Client: A tyrosine on a loop of my target, a YaiI/YqxD family protein from Amphibacillus, lies against two helices of a 72-residue minibinder.

The target is: MLIYVDGDACPVVNEVIETAAQFSLKVVIVKSYAHYSITAYPEHVKEVYLDRSREAVDYRILSLMDKGDIVVTQDYGLAALVLQKSGHAISPRGFQYNQDNIERLLASRHQSAQIRRQGGRTKGPKPFSNTDKTQLIMQFTKLIQSL

The starting binder is: QRRFRSRSELRRQLRRLAEIMFQVLREPSFDEEVRRLVRRIIAAYEAGDLDRLQRYLEEFERALKRWAARRQ

The two are predicted to dock like this:
Amino acid sequence: MLIYVDGDACPVVNEVIETAAQFSLKVVIVKSYAHYSITAYPEHVKEVYLDRSREAVDYRILSLMDKGDIVVTQDYGLAALVLQKSGHAISPRGFQYNQDNIERLLASRHQSAQIRRQGGRTKGPKPFSNTDKTQLIMQFTKLIQSL
Amino acid sequence: QRRFRSRSELRRQLRRLAEIMFQVLREPSFDEEVRRLVRRIIAAYEAGDLDRLQRYLEEFERALKRWAARRQ
Repeated sequence: MLIYVDGDACPVVNEVIETAAQFSLKVVIVKSYAHYSITAYPEHVKEVYLDRSREAVDYRILSLMDKGDIVVTQDYGLAALVLQKSGHAISPRGFQYNQDNIERLLASRHQSAQIRRQGGRTKGPKPFSNTDKTQLIMQFTKLIQSL
Repeated sequence: QRRFRSRSELRRQLRRLAEIMFQVLREPSFDEEVRRLVRRIIAAYEAGDLDRLQRYLEEFERALKRWAARRQ
């Protein structure tokens, strides 16, 4: 079982890395060369770099993952595809995606896009807080333990 | 900002970067500044010149980010 993270977009990469270490699980961070850093991650972390002008991070995550793997993402489309491939998907705020909730989340996205096309406004996402990070750690731990 | 303290830390960093450096030398999409820095990193490592190696690794990070920003 491997843990996949979008290294360009995920706001809780460190929390995922630290929690995965407690269970001796490897983390694969997929990111663009724009986020290359001289600072190395811990040894249980593998980095996969790509040229974003040629390839999307979501596509690479899907091509690398196997069934039973975990993907941390706030993208409902990626989460849906992960579930379709028999993987597990959890948001950075600690919300686990499943077949029941994914349809409602996708429908809400269409509704927000339609409101914006008509000139209306939708609420943007809340900033990440320490409470959000704690919730992720707790729910990610619970997910790992259930598998 | 961060300096390597030992040859073992440096060896680990270069093992981490080996795939990236290999791709840079092979792929035509990378610019010449990035390629030149990879060659300089390899030469500094072979010479045991830790100060140059540290400097070139920092320059490589900046050059790679500039190259990547132009492609978005």

Consultant: That is target Tyr36, which shares its loop with Tyr33, Ala34, Ser37 and Ile38. Binder helices 1 and 3 cover this stretch. Every structure and binding change we discuss comes from a computational model, with nothing measured.

Client: What does the binder substitution Arg16Tyr do to binding?

Consultant: Negative, by prediction. Arg16, on helix 1, hydrogen-bonds to the backbone of target Ser37 and Ile38, rests on Ala40 and forms a salt bridge with Glu47. The tyrosine variant cannot be placed reliably, so a rigid, neutral ring seems a poor replacement.

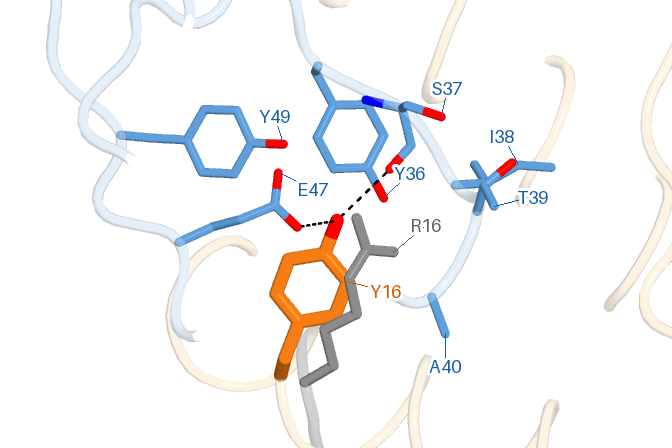
Arg16Tyr, with the old side chain gray, the new one orange, and target residues including Ser37, Ile38 and Glu47 blue. In every panel, a dashed line is a polar contact in that particular model; the text follows the consensus of the predictions, so the two can differ.

Client: Is Trp67Asn an improvement over the starting design?

Consultant: No, a predicted step backward. Trp67, on helix 3, lies against target Tyr33 and Asp51. With asparagine the binding mode is uncertain, perhaps because a small amide cannot cover the same surface.

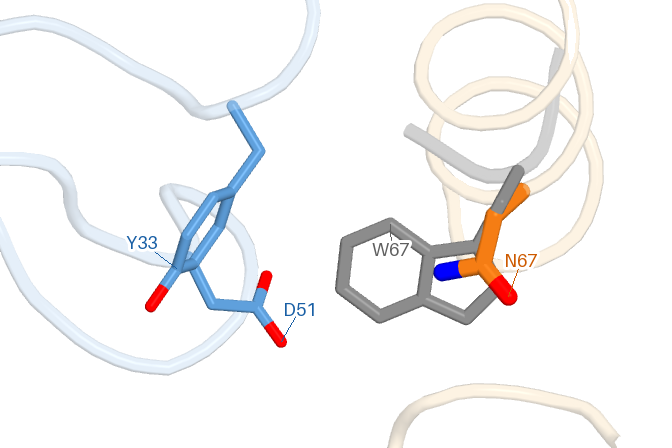
Trp67Asn beside target Tyr33 and Asp51.

Client: I'm thinking about Leu57Ile. Worth it?

Consultant: Probably, yes. A gain is predicted, making this the incumbent, the design that further variants build on. This helix 3 position goes from grazing target Ile38 to having no stable contact. Binder Gln13 and Arg16 gain hydrogen bonds to target Tyr36 while other contacts go, so the benefit may be indirect.

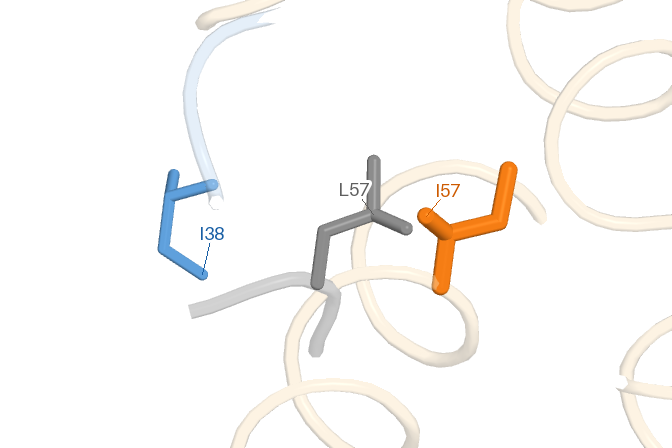
Leu57Ile with target Ile38.

Client: How does Leu64Val affect recognition of the target?

Consultant: Recognition is expected to suffer. From helix 3, both side chains touch target Tyr33 and Tyr36, but those new hydrogen bonds to Tyr36 disappear. The shorter valine may fit the rings less snugly.

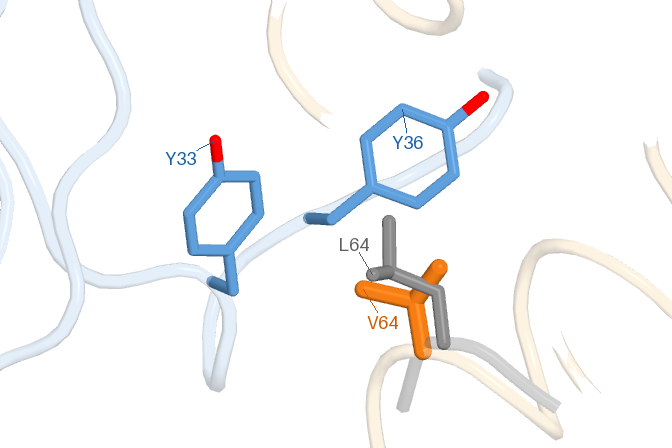
Leu64Val with target Tyr33 and Tyr36.

Client: What is the net effect of Ala68Gly?

Consultant: A net gain in modelled binding, so it is kept. Removing the methyl loosens this helix 3 position's contact with target Tyr33 and Ala34. Meanwhile, binder Phe60 meets target Tyr36 and binder Gln23 hydrogen-bonds to Tyr33, which suggests the helices have room to settle differently.

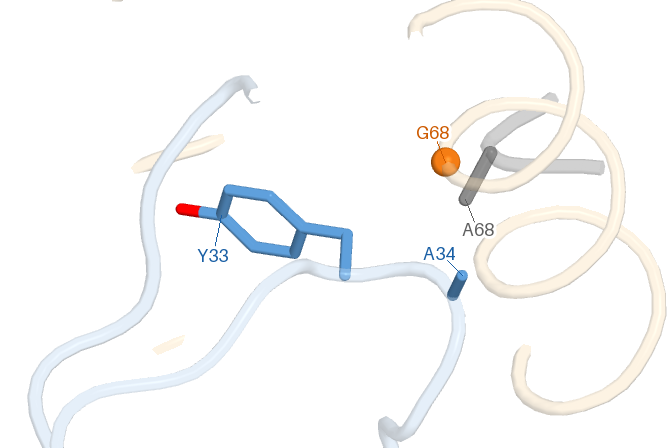
Ala68Gly beside target Tyr33 and Ala34.

Client: Briefly, what is the effect of Glu61Met?

Consultant: Strongly negative, in the prediction. Glu61, on helix 3, lies along target Tyr36, Ser37 and Ile38 and hydrogen-bonds to the Ile38 backbone. Methionine has no carboxylate for that bond, which may be why no dependable complex emerges.

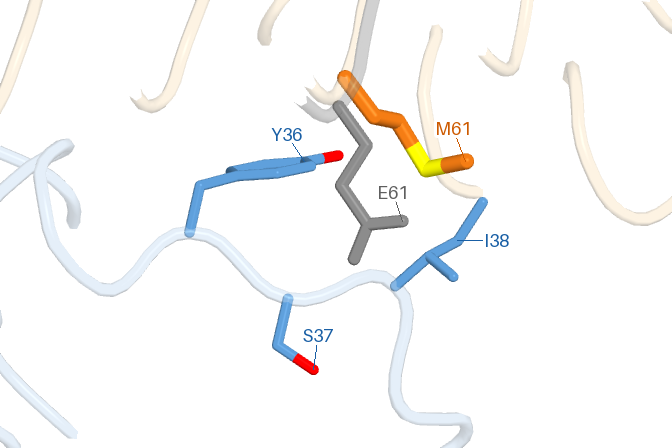
Glu61Met with target Tyr36, Ser37 and Ile38.

Client: Does Gln23Glu with Lys65Arg improve on the incumbent?

Consultant: Yes, a computed improvement, and both carry forward. On helix 1, Glu23 gives up the hydrogen bond to target Tyr33. On helix 3, Arg65 keeps lysine's contact with target Tyr36, bonds to its backbone and reaches Ala34. The broader guanidinium group may help, but neither substitution is tested alone.

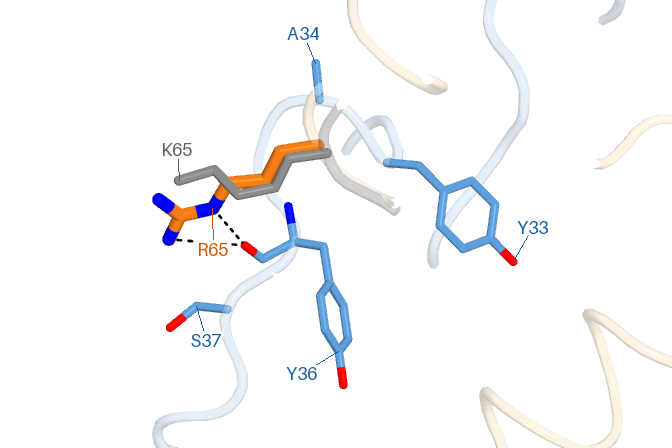
Lys65Arg with target Ala34 and Tyr36.

Client: Would Arg65Val be worth making?

Consultant: Not for binding; little change is expected, and arginine stays. Valine still touches target Tyr36 but loses Ala34 and the backbone bond. New hydrogen bonds from binder Gln13 and Arg16 to Tyr36 may compensate.

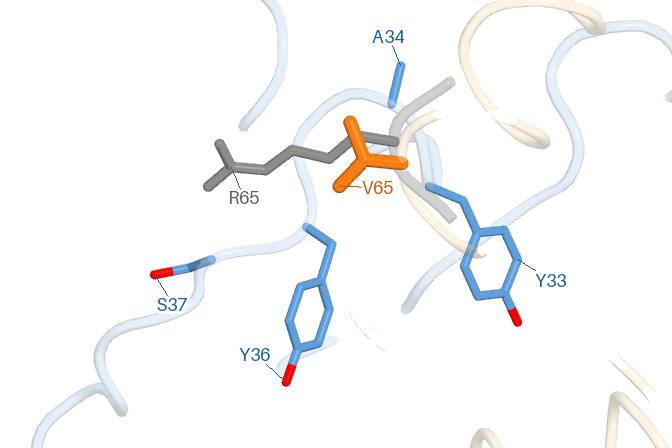
Arg65Val with target Ala34 and Tyr36.

Client: Help me understand what Glu23Ile with Ile57Met does to recognition.

Consultant: Predicted recognition suffers badly. In the incumbent, Glu23 only brushes target Tyr33, while Ile57 now sits against target Ile38. The variant has no trustworthy placement, and either the lost charge or the longer, more flexible methionine could be responsible.

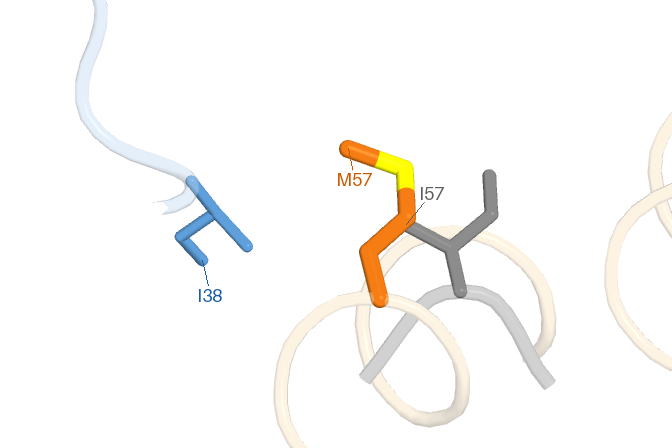
Ile57Met beside target Ile38.

Client: Where does Glu61Leu with Ala69Met leave binding overall?

Consultant: At a large predicted loss. Leu61 touches target Tyr36 and Ile38 but loses Ser37 and the backbone bond. Met69, also on helix 3, makes fuller contact with target Ala34, yet binder Ile20, Ile57 and Phe60 all lose packing. This fits a need for glutamate at 61, though Met69 may share the blame.

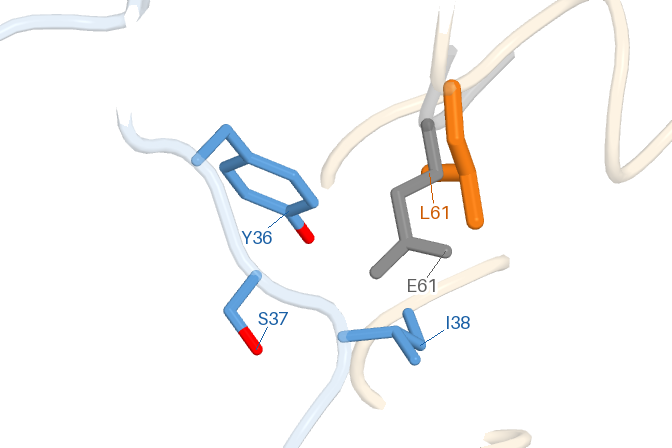
Glu61Leu with target Tyr36, Ser37 and Ile38.

Client: What is the short verdict on Arg16Phe with Leu64Ile?

Consultant: Very negative for computed binding. Phenylalanine cannot reproduce arginine's salt bridge to target Glu47 or its backbone bonds, which now extend to Thr39. Isoleucine changes the branching next to target Tyr33 and Tyr36. The arrangement becomes uncertain, and the two effects cannot be separated.

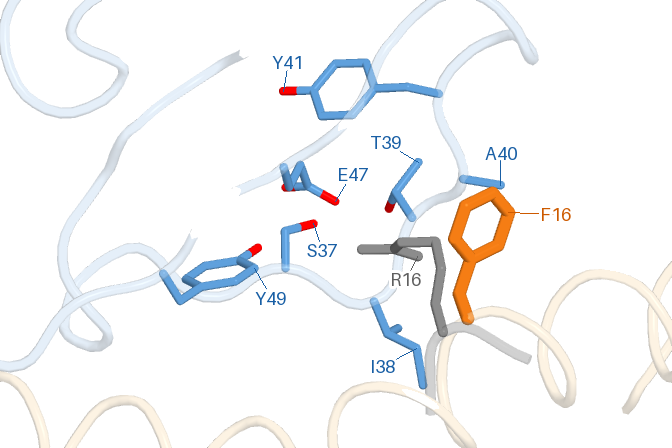
Arg16Phe with target Ser37, Ile38, Thr39 and Glu47.

Client: Is Gln13Tyr better than the incumbent?

Consultant: No, it is modelled as a step back. On helix 1, glutamine skims target Ile38, Thr39 and Ala40, whereas tyrosine presses on Ile38. Nearby binder Arg16 loses its bonds to the target backbone, so the ring may gain its contact at a neighbour's expense.

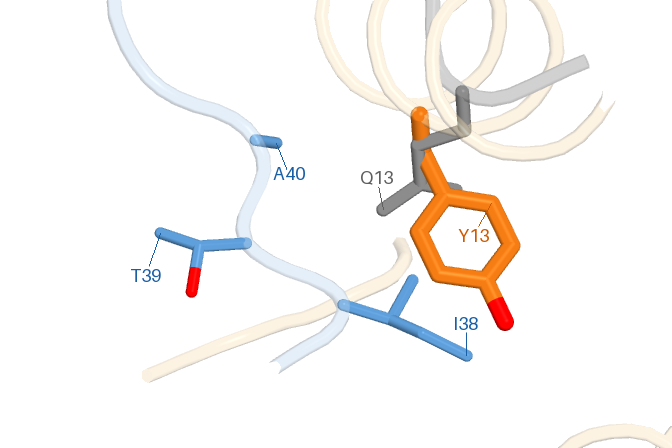
Gln13Tyr beside target Ile38, Thr39 and Ala40.

Client: What about Arg16Trp? Worth a try?

Consultant: Probably not; binding is predicted to fall sharply. No convincing interface replaces arginine's backbone bonds and salt bridge. As with tyrosine, a bulky neutral ring appears ill suited to this polar patch.

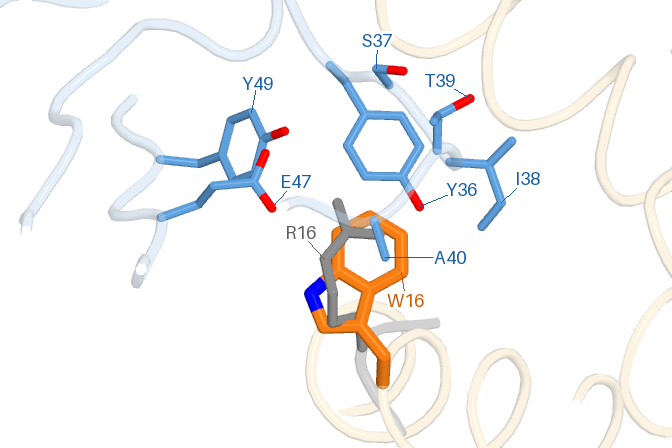
Arg16Trp laid onto the earlier design's pose, with target Ser37, Ile38, Thr39 and Glu47.

Client: How well does the binder recognise the target with Arg16Leu and Glu61Asp?

Consultant: Far less well, by prediction, and its position is unresolved. Leucine lacks arginine's charge and side-chain donors, while aspartate, a carbon shorter than glutamate, may not reach the backbone of target Ile38. Either could account for the drop.

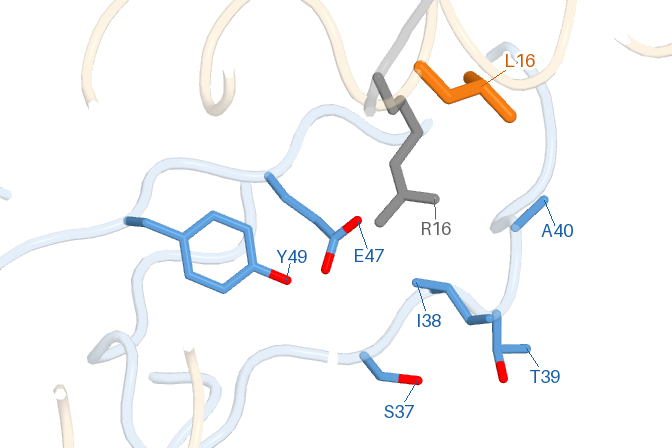
Arg16Leu with target Ser37, Ile38, Thr39 and Glu47.

Client: What is the net result of giving the incumbent Leu17Met?

Consultant: A predicted gain, and it becomes the new incumbent. On helix 1, leucine rests against target Ile38, whereas methionine only grazes Tyr36 and Ile38. Binder Arg16 also loses its backbone bonds and is left against target Ala40. The contacts don't explain this gain, and they suggest those bonds are dispensable.

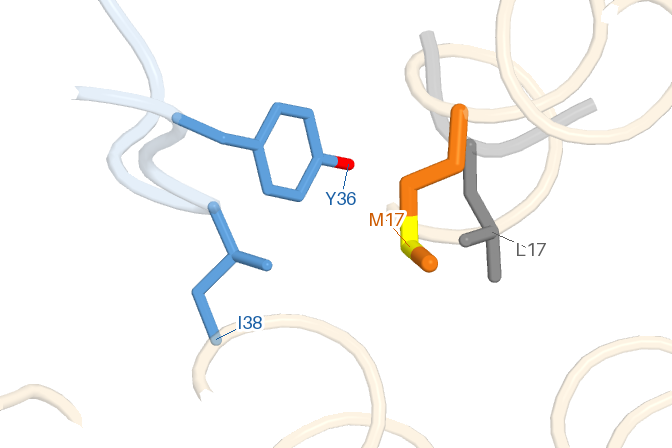
Leu17Met beside target Tyr36 and Ile38.

Client: In brief, how does Arg16Lys with Asp31Ala affect binding?

Consultant: The expected effect is strongly negative. Where arginine touches target Ala40, lysine bonds to the Ser37 backbone and pairs with Glu47. Binder loop position 31 has no lasting target contact either way, and binder Arg71 loses its packing against target Ser53. These contacts hardly explain so large a fall, and either substitution could cause it.

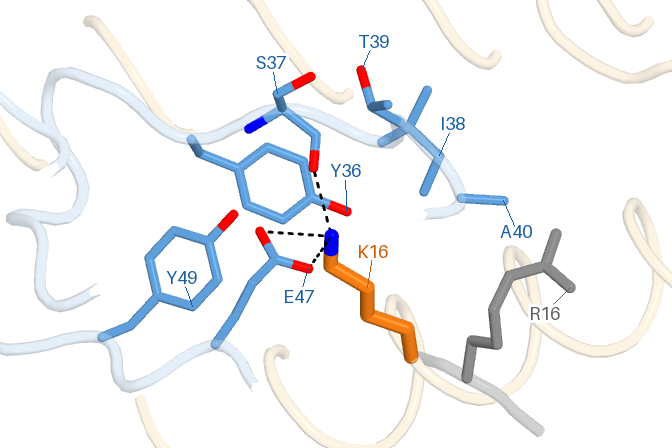
Arg16Lys with target Ser37, Ala40 and Glu47.

Client: Does Val24Leu improve on the incumbent?

Consultant: No, predicted binding goes backward. Neither side chain at this helix 1 position steadily touches the target, but binder Ile20 loses contact with target Tyr33. The larger leucine may disturb the binder's own packing.

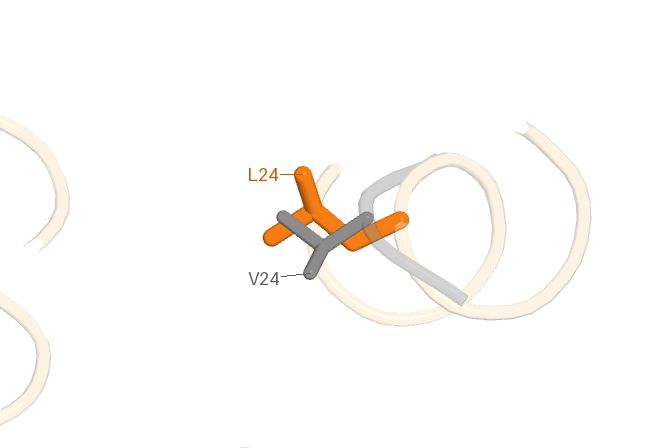
Val24Leu, with no target residue close enough to be drawn.

Client: Which design comes out best?

Consultant: The one carrying Leu17Met, Gln23Glu, Leu57Ile, Lys65Arg and Ala68Gly. It is predicted to bind far better than the start, with a confidently modelled interface.

Its sequence is: QRRFRSRSELRRQLRRMAEIMFEVLREPSFDEEVRRLVRRIIAAYEAGDLDRLQRYIEEFERALRRWGARRQ

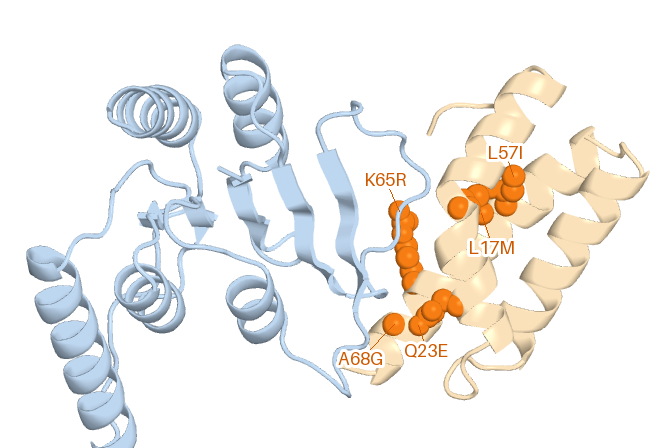
The final complex, with the target pale blue, the binder pale orange and side chains that differ from the start as orange spheres.

Client: So what does this target want from a binder?

Consultant: The predictions favor hydrophobic cover for its loop. Binder Ile20 and Leu64 span target Tyr33 and Tyr36. Binder Phe30 and Trp67 add aromatic surface against the former, and Phe60 against the latter, while Phe4 and Ile57 meet target Ile38.

They also favor long polar side chains around that patch: binder Glu61 bonding to the backbone of target Ile38, and binder Arg71 pairing with target Asp51. Keep binder Arg16 too, since every variant replacing it fares worse, although its final contacts don't show why. Position 65 accepts arginine or valine, glycine is preferred to alanine at 68, and methionine to leucine at 17.

Avoid aromatic rings at binder positions 13 and 16, hydrophobic replacements for Glu61, smaller side chains at 64 or 67, and leucine at 24. Judge each substitution across the whole interface, because a new local contact can come with weaker predicted binding.